Scientist: What does this 67-residue minibinder rest against on its target, a STAS/SEC14 domain-containing protein from Archangiaceae?

Target: MNPISDIQEDDSLWPLLIVRFVGEPTTPQAEAHLQRMETVLERGERYVALFDSSGVTGMGLAEQRHLQAAWMRKHDARLRELRLGATYVMHSPVFWLTVNVVLSLKPSPSPYFITTKMDEAAEWAAKRLDEDGQEAAARRVREQFRLLPGRKTGTG

Starting design: MSGMSPRERRRAGREAIRRIRAGDAELRRIVRDQIEEQDFRPNPAYTPRQRAAYAFVRRLRRALRER

This is the structural model for those sequences.
Amino acid sequence: MNPISDIQEDDSLWPLLIVRFVGEPTTPQAEAHLQRMETVLERGERYVALFDSSGVTGMGLAEQRHLQAAWMRKHDARLRELRLGATYVMHSPVFWLTVNVVLSLKPSPSPYFITTKMDEAAEWAAKRLDEDGQEAAARRVREQFRLLPGRKTGTG
Amino acid sequence: MSGMSPRERRRAGREAIRRIRAGDAELRRIVRDQIEEQDFRPNPAYTPRQRAAYAFVRRLRRALRER
């Protein structure tokens, strides 16, 4: 009952925002995350979100999904204005299919993409940045995610 | 760029149904929370992709009710 859990926002590749879900985040952690996401919207800048659930150890996040949905409804106008897209990394094909079905039938303030592979999510995000005219940001994203595999093999 | 082919998606869908029928508690909870509680309804404006997604929602709902 004491595993590490958290929801972490990484803006080091801004305007790509990476949100990492680790373990089984608690409801207070989800609420704190959503408060920090209000600060992201207050920046007033267009961005792409990448939600990385590859580190999740359990599936007990339903209440937190409801909290996130309510937050998205509250901020719908700002999300439509600022969020160029949202991509989700999930490692279970069965879970991916279930969530992808739900998201395809719900209203969404922005384009979205669900995948089991981080590199696919990163490329999708970079493409959203390219389409918005942010070519330097897109290049940085592609370099970061390609450099990790390529740098390990490129030194040989 | 897509994560799964149509064949892979169909296979994943069949596996989801089998696991729900077999009593997979975590998957049943996800489906119940995300699909059953949303009360999705037929919508004539659905695209072909959305119609297929809605058909799968109906299969998930049926699987939740079966013994």

Colleague: Mainly the largely hydrophobic target helix from P93 to L105. Binder helix 1 meets V94, W96 and L97, while helix 2 covers F95 and T98 and reaches across to M59 and A62. Binder F40, Y46, Q50, A53 and Y54 surround target L105. Every structure and binding outcome here comes from computation, not experiment.

Scientist: Does the binder swap S2N leave affinity intact?

Colleague: Yes, predicted affinity is intact. Serine and asparagine both just graze target F113 from the binder's opening loop. Binder Q38 gains a hydrogen bond to target K106 without evident benefit, so the starting design stays.

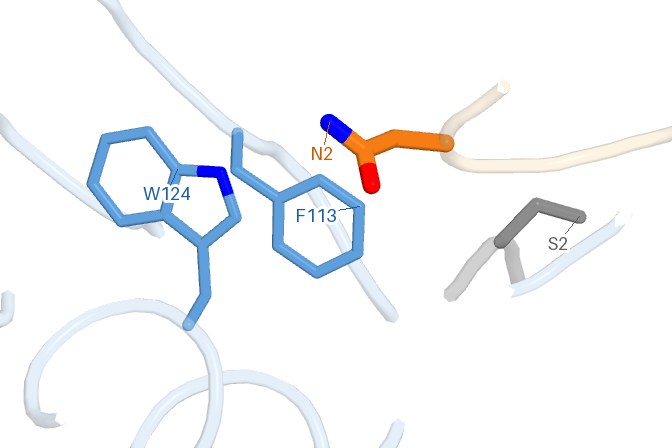
S2N near target F113 and W124, with the old side chain gray, the new one orange and target residues blue. Each close-up shows one of several predicted models, with close polar atoms joined by dashes; the description keeps to bonds found in a majority of the models.

Scientist: Is Q50S worth it?

Colleague: Probably not; binding is predicted to fall. The glutamine in helix 3 hydrogen-bonds to the backbone of target S104 and lies against L105. Serine is probably too short for that, though its placement is uncertain.

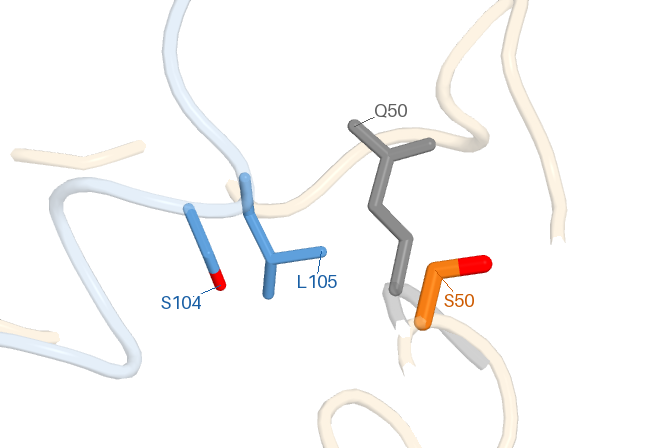
Q50S near target S104 and L105, with the variant overlaid on the earlier pose.

Scientist: How does D33L stack up against the best design so far?

Colleague: Roughly level in predicted binding, so it isn't kept. The aspartate in helix 2 rests on target A62, whereas leucine only brushes E63, apparently finding little to bury itself against.

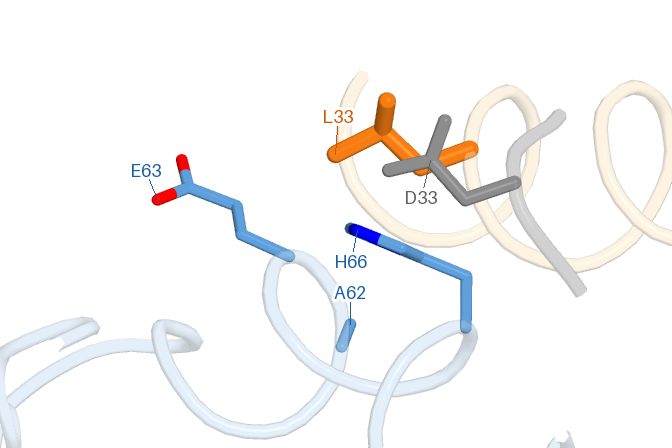
D33L beside target A62, E63 and H66.

Scientist: True or false: I30Y weakens binding.

Colleague: False, predicted binding strengthens, and this candidate becomes the best design so far. Isoleucine in helix 2 touches target M59 and F95; tyrosine reaches R65, T98 and V99. Its larger ring and polar tip plausibly suit that mixed surface. Binder E26 also picks up target F95.

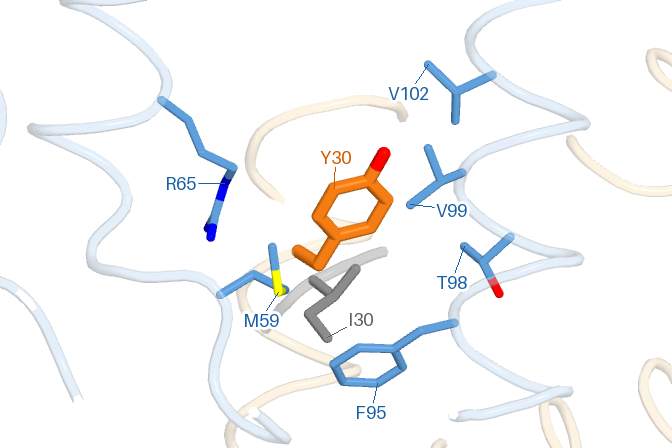
I30Y among target M59, R65, F95, T98 and V99.

Scientist: Does affinity hold with E26R and R41P together?

Colleague: No, modelled affinity drops. E26 in binder helix 2 contacts target G58 and F95 and hydrogen-bonds to the M59 backbone, while arginine merely skims T57. Binder loop position 41 has no lasting contact either way, but proline could alter the loop, so neither swap takes sole blame.

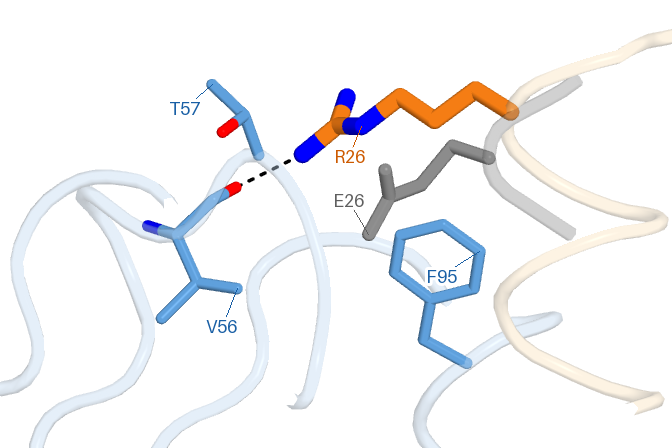
E26R near target V56, T57 and F95, with the old binder overlaid on the new pose.

Scientist: What about A12I with E26Y? Worth it?

Colleague: Probably not; weaker binding is expected. Isoleucine in helix 1 keeps target P93 and L97 and adds V94, and tyrosine retains the glutamate's contacts, backbone bond included. Those contacts don't explain the decline, though binder D33 losing its hydrogen bond to target H66 may contribute.

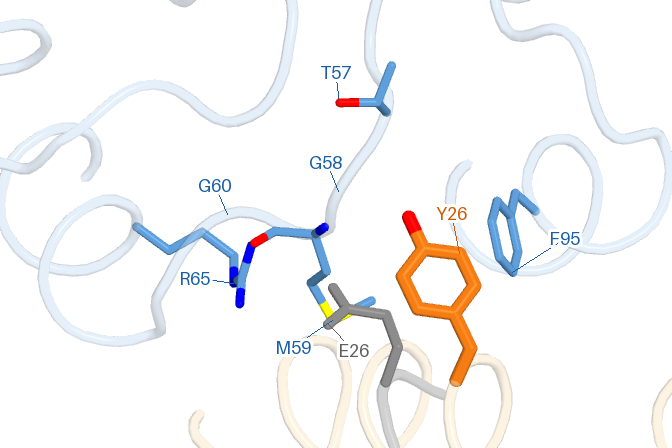
E26Y beside target G58, M59 and F95.

Scientist: How does the candidate with A12M and Y30N compare?

Colleague: Behind the best design so far in predicted binding. Methionine trades target L97 for W96, and asparagine touches F95 instead of R65, T98 and V99. Losing the ring is a plausible cost, but the two swaps aren't separated.

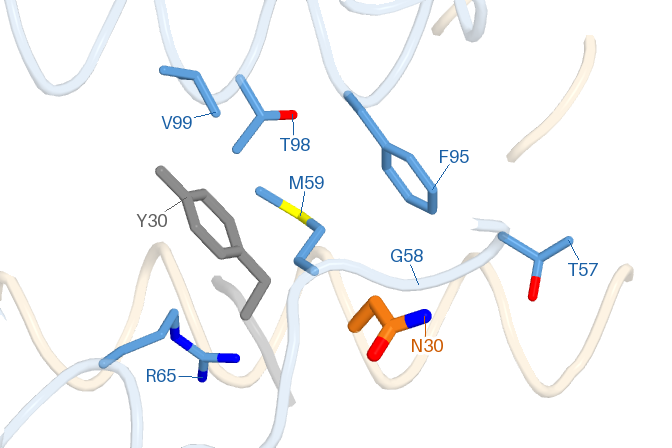
Y30N among target R65, F95, T98 and V99.

Scientist: True or false: L27K plus R29Y makes a weaker binder.

Colleague: True, it is predicted to be weaker. Both lie in helix 2. Lysine keeps leucine's partners, target V94 and F95, while tyrosine loses arginine's faint contact with R65. The binder shifts, and its Y30 leaves target R65. A charge beside hydrophobic residues may be part of the trouble.

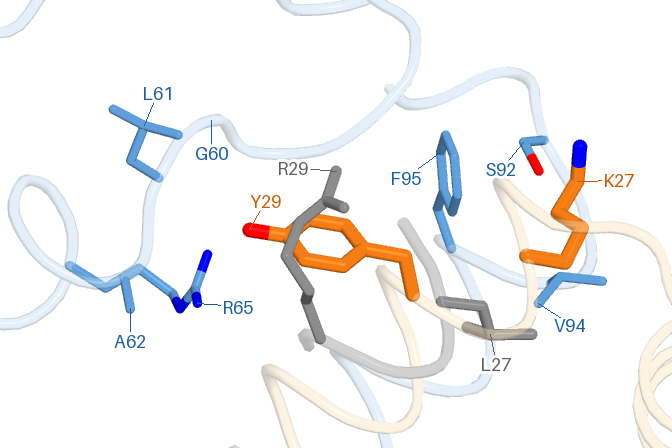
L27K and R29Y near target R65, V94 and F95.

Scientist: Does D33A leave affinity intact?

Colleague: No, computed affinity drops. With Y30 in place, binder D33 forms a salt bridge with target R65 and a hydrogen bond to H66; alanine keeps only the A62 contact. The starting design lacks those polar bonds, which may be why leucine is tolerated there.

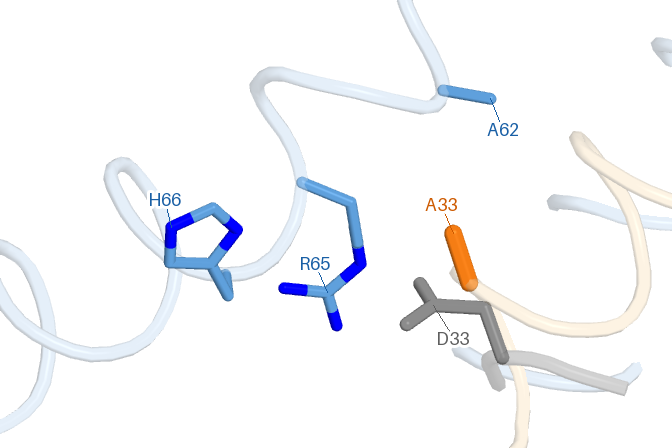
D33A beside target A62, R65 and H66.

Scientist: Is S2N worth it now that the binder carries Y30?

Colleague: Not for binding; no change is expected, and it isn't kept. Serine here leans on target W96, while asparagine only grazes F113, suggesting that this W96 contact is dispensable.

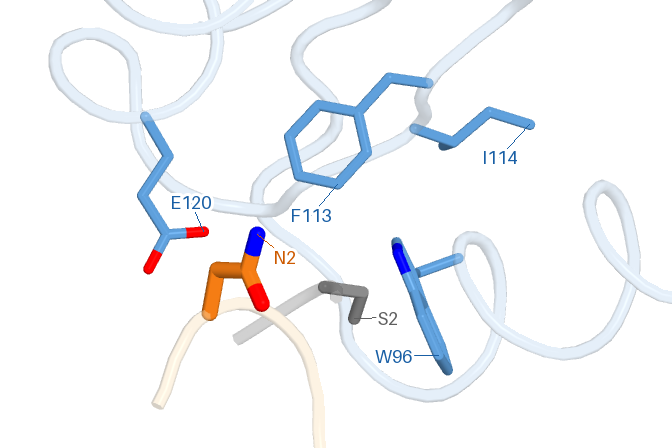
S2N near target W96, F113 and I114.

Scientist: Where does G13L with Q34M stand against the best design so far?

Colleague: Ahead in predicted binding, and both swaps carry forward. Leucine in helix 1 settles against target L97, which glycine hardly reaches. Methionine in helix 2 gives up glutamine's contact with target R65 and hydrogen bond to K106, keeps V102 and adds T98. Binder Y30 also gains a hydrogen bond to target T98. Better hydrophobic coverage of the helix is a likely reason, with the credit unresolved.

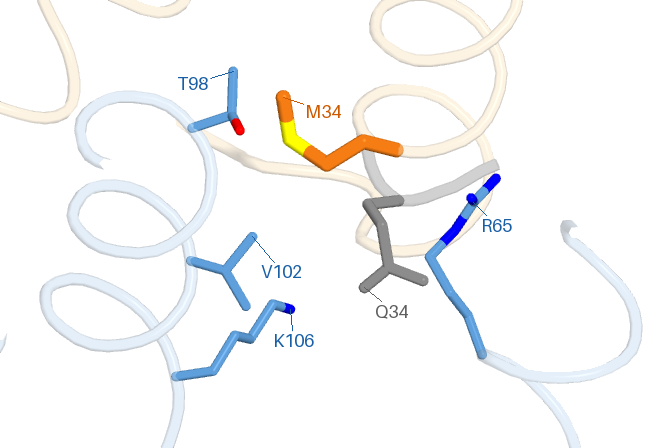
Q34M among target R65, T98, V102 and K106.

Scientist: True or false: Y30G with R49Y weakens binding.

Colleague: True, predicted binding is far weaker. Y30 now contacts target M59, R65, F95 and T98, and glycine surrenders nearly all of that, hydrogen bond included. Tyrosine at 49 in helix 3 meets target S104 more fully than arginine does. The missing ring seems the likelier cause, and glycine can destabilize helices, but neither swap is isolated.

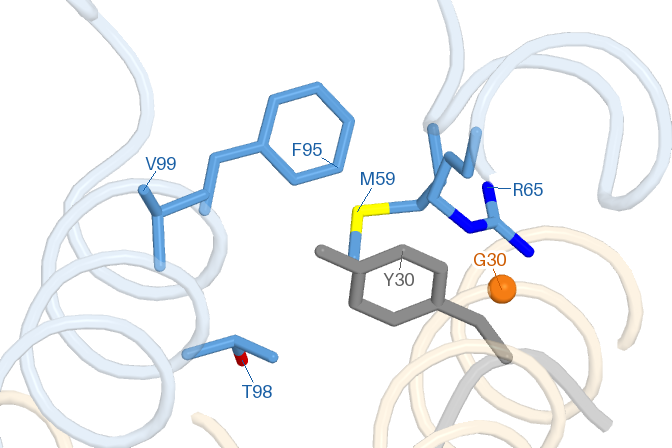
Y30G among target M59, R65, F95 and T98.

Scientist: Does S2F preserve affinity?

Colleague: No, predicted affinity drops sharply. Serine's glancing contact with target F113 gives way to a ring against N100. A bulky hydrophobe may suit that polar spot poorly, but the contacts don't explain so large a loss.

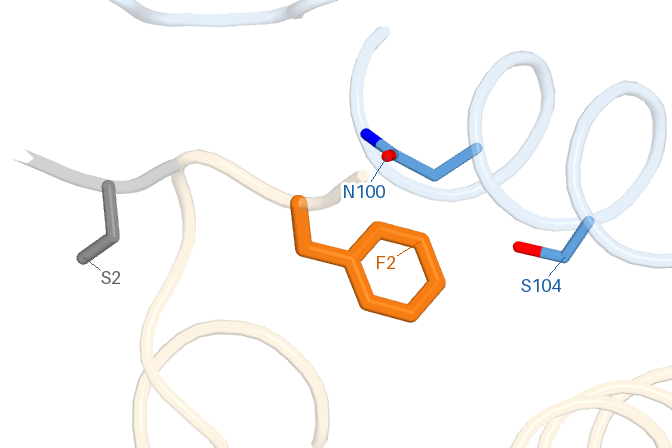
S2F near target N100 and S104, with the old binder overlaid on the new pose.

Scientist: Would F40I be worthwhile?

Colleague: Probably not; binding is predicted to fall. This loop phenylalanine spans target V101, V102, L105 and K106, whereas isoleucine reaches only L105. A broad ring seems to cover this end of the helix better.

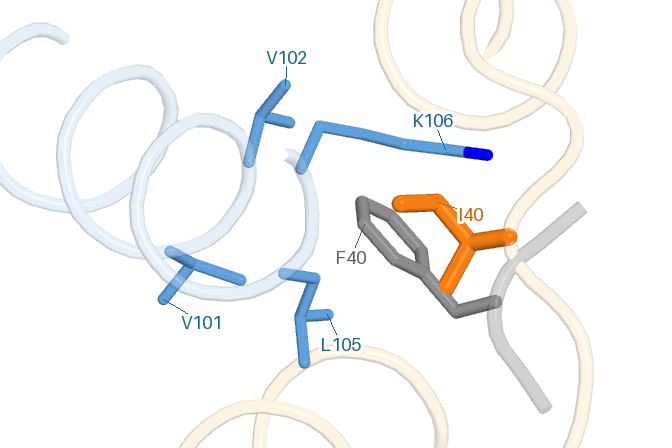
F40I beside target V101, V102, L105 and K106.

Scientist: How does S2N with F56I stack up?

Colleague: Ahead in predicted binding, so this candidate becomes the best design so far. Asparagine rests on target Y112, where serine only skims F113. Isoleucine in helix 3 keeps phenylalanine's partners, target L97 and V101, and binder M4 gains L97. S2N alone is neutral in earlier designs, which hints at F56I or the combination, but no candidate isolates F56I.

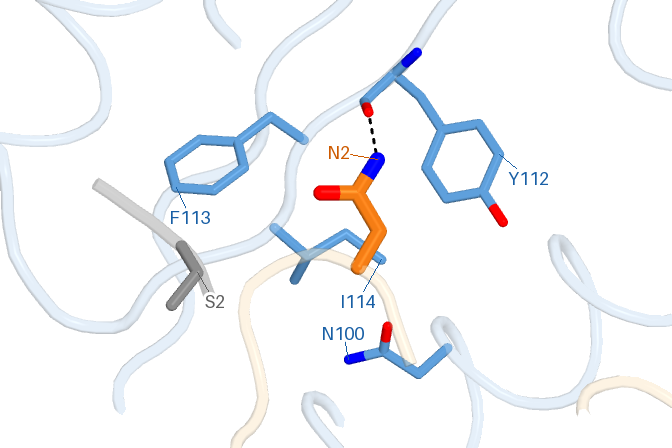
S2N near target Y112 and F113, with the old binder overlaid on the new pose.

Scientist: True or false: M4L weakens binding.

Colleague: False; predicted binding barely shifts, and methionine stays. It reaches from the opening loop to target W96, L97 and N100, while leucine contacts P93 and W96. Either hydrophobe seems adequate against W96.

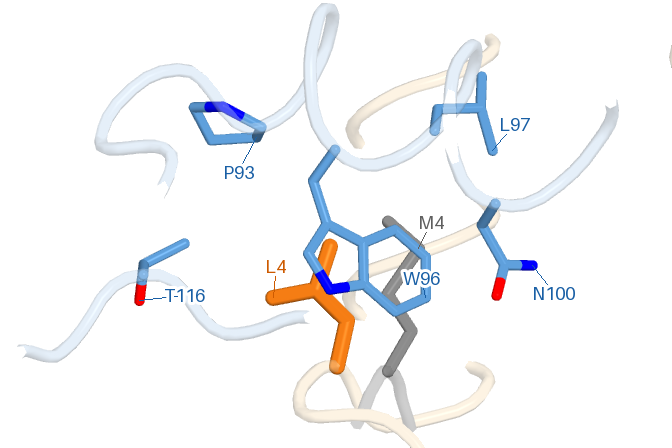
M4L among target P93, W96, L97 and N100.

Scientist: Which design comes out best overall?

Colleague: The one carrying S2N, G13L, I30Y, Q34M and F56I. It is predicted to bind far better than the start, with a confidently modelled interface.

Final design: MNGMSPRERRRALREAIRRIRAGDAELRRYVRDMIEEQDFRPNPAYTPRQRAAYAIVRRLRRALRER

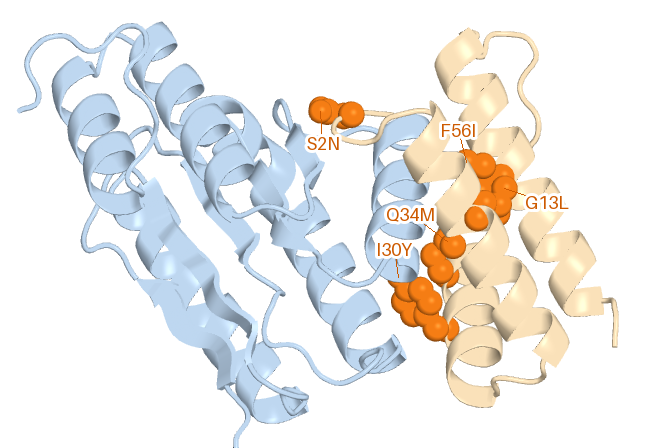
The final complex, with the target pale blue, the binder pale orange and side chains changed from the start as orange spheres.

Scientist: So what does this target want from a binder?

Colleague: The predictions favor hydrophobic cover along its P93 to L105 helix: binder L13 and I56 on target L97, M34 on target T98 and V102, and aromatic F40 by target L105. The first three arrive in paired swaps, so their individual worth is uncertain. Tyrosine at binder position 30 is the best-supported gain, bridging target M59, R65, F95 and T98.

Around that core, they favor polar side chains with the reach to make specific bonds: binder E26 and Q50 to the target backbone at M59 and S104, and binder D33 to target R65. They disfavor shrinking binder Y30, D33, F40 or Q50 and putting phenylalanine at position 2. Replacing binder E26 or adding charge at 27 also looks risky, though that evidence comes only from paired swaps.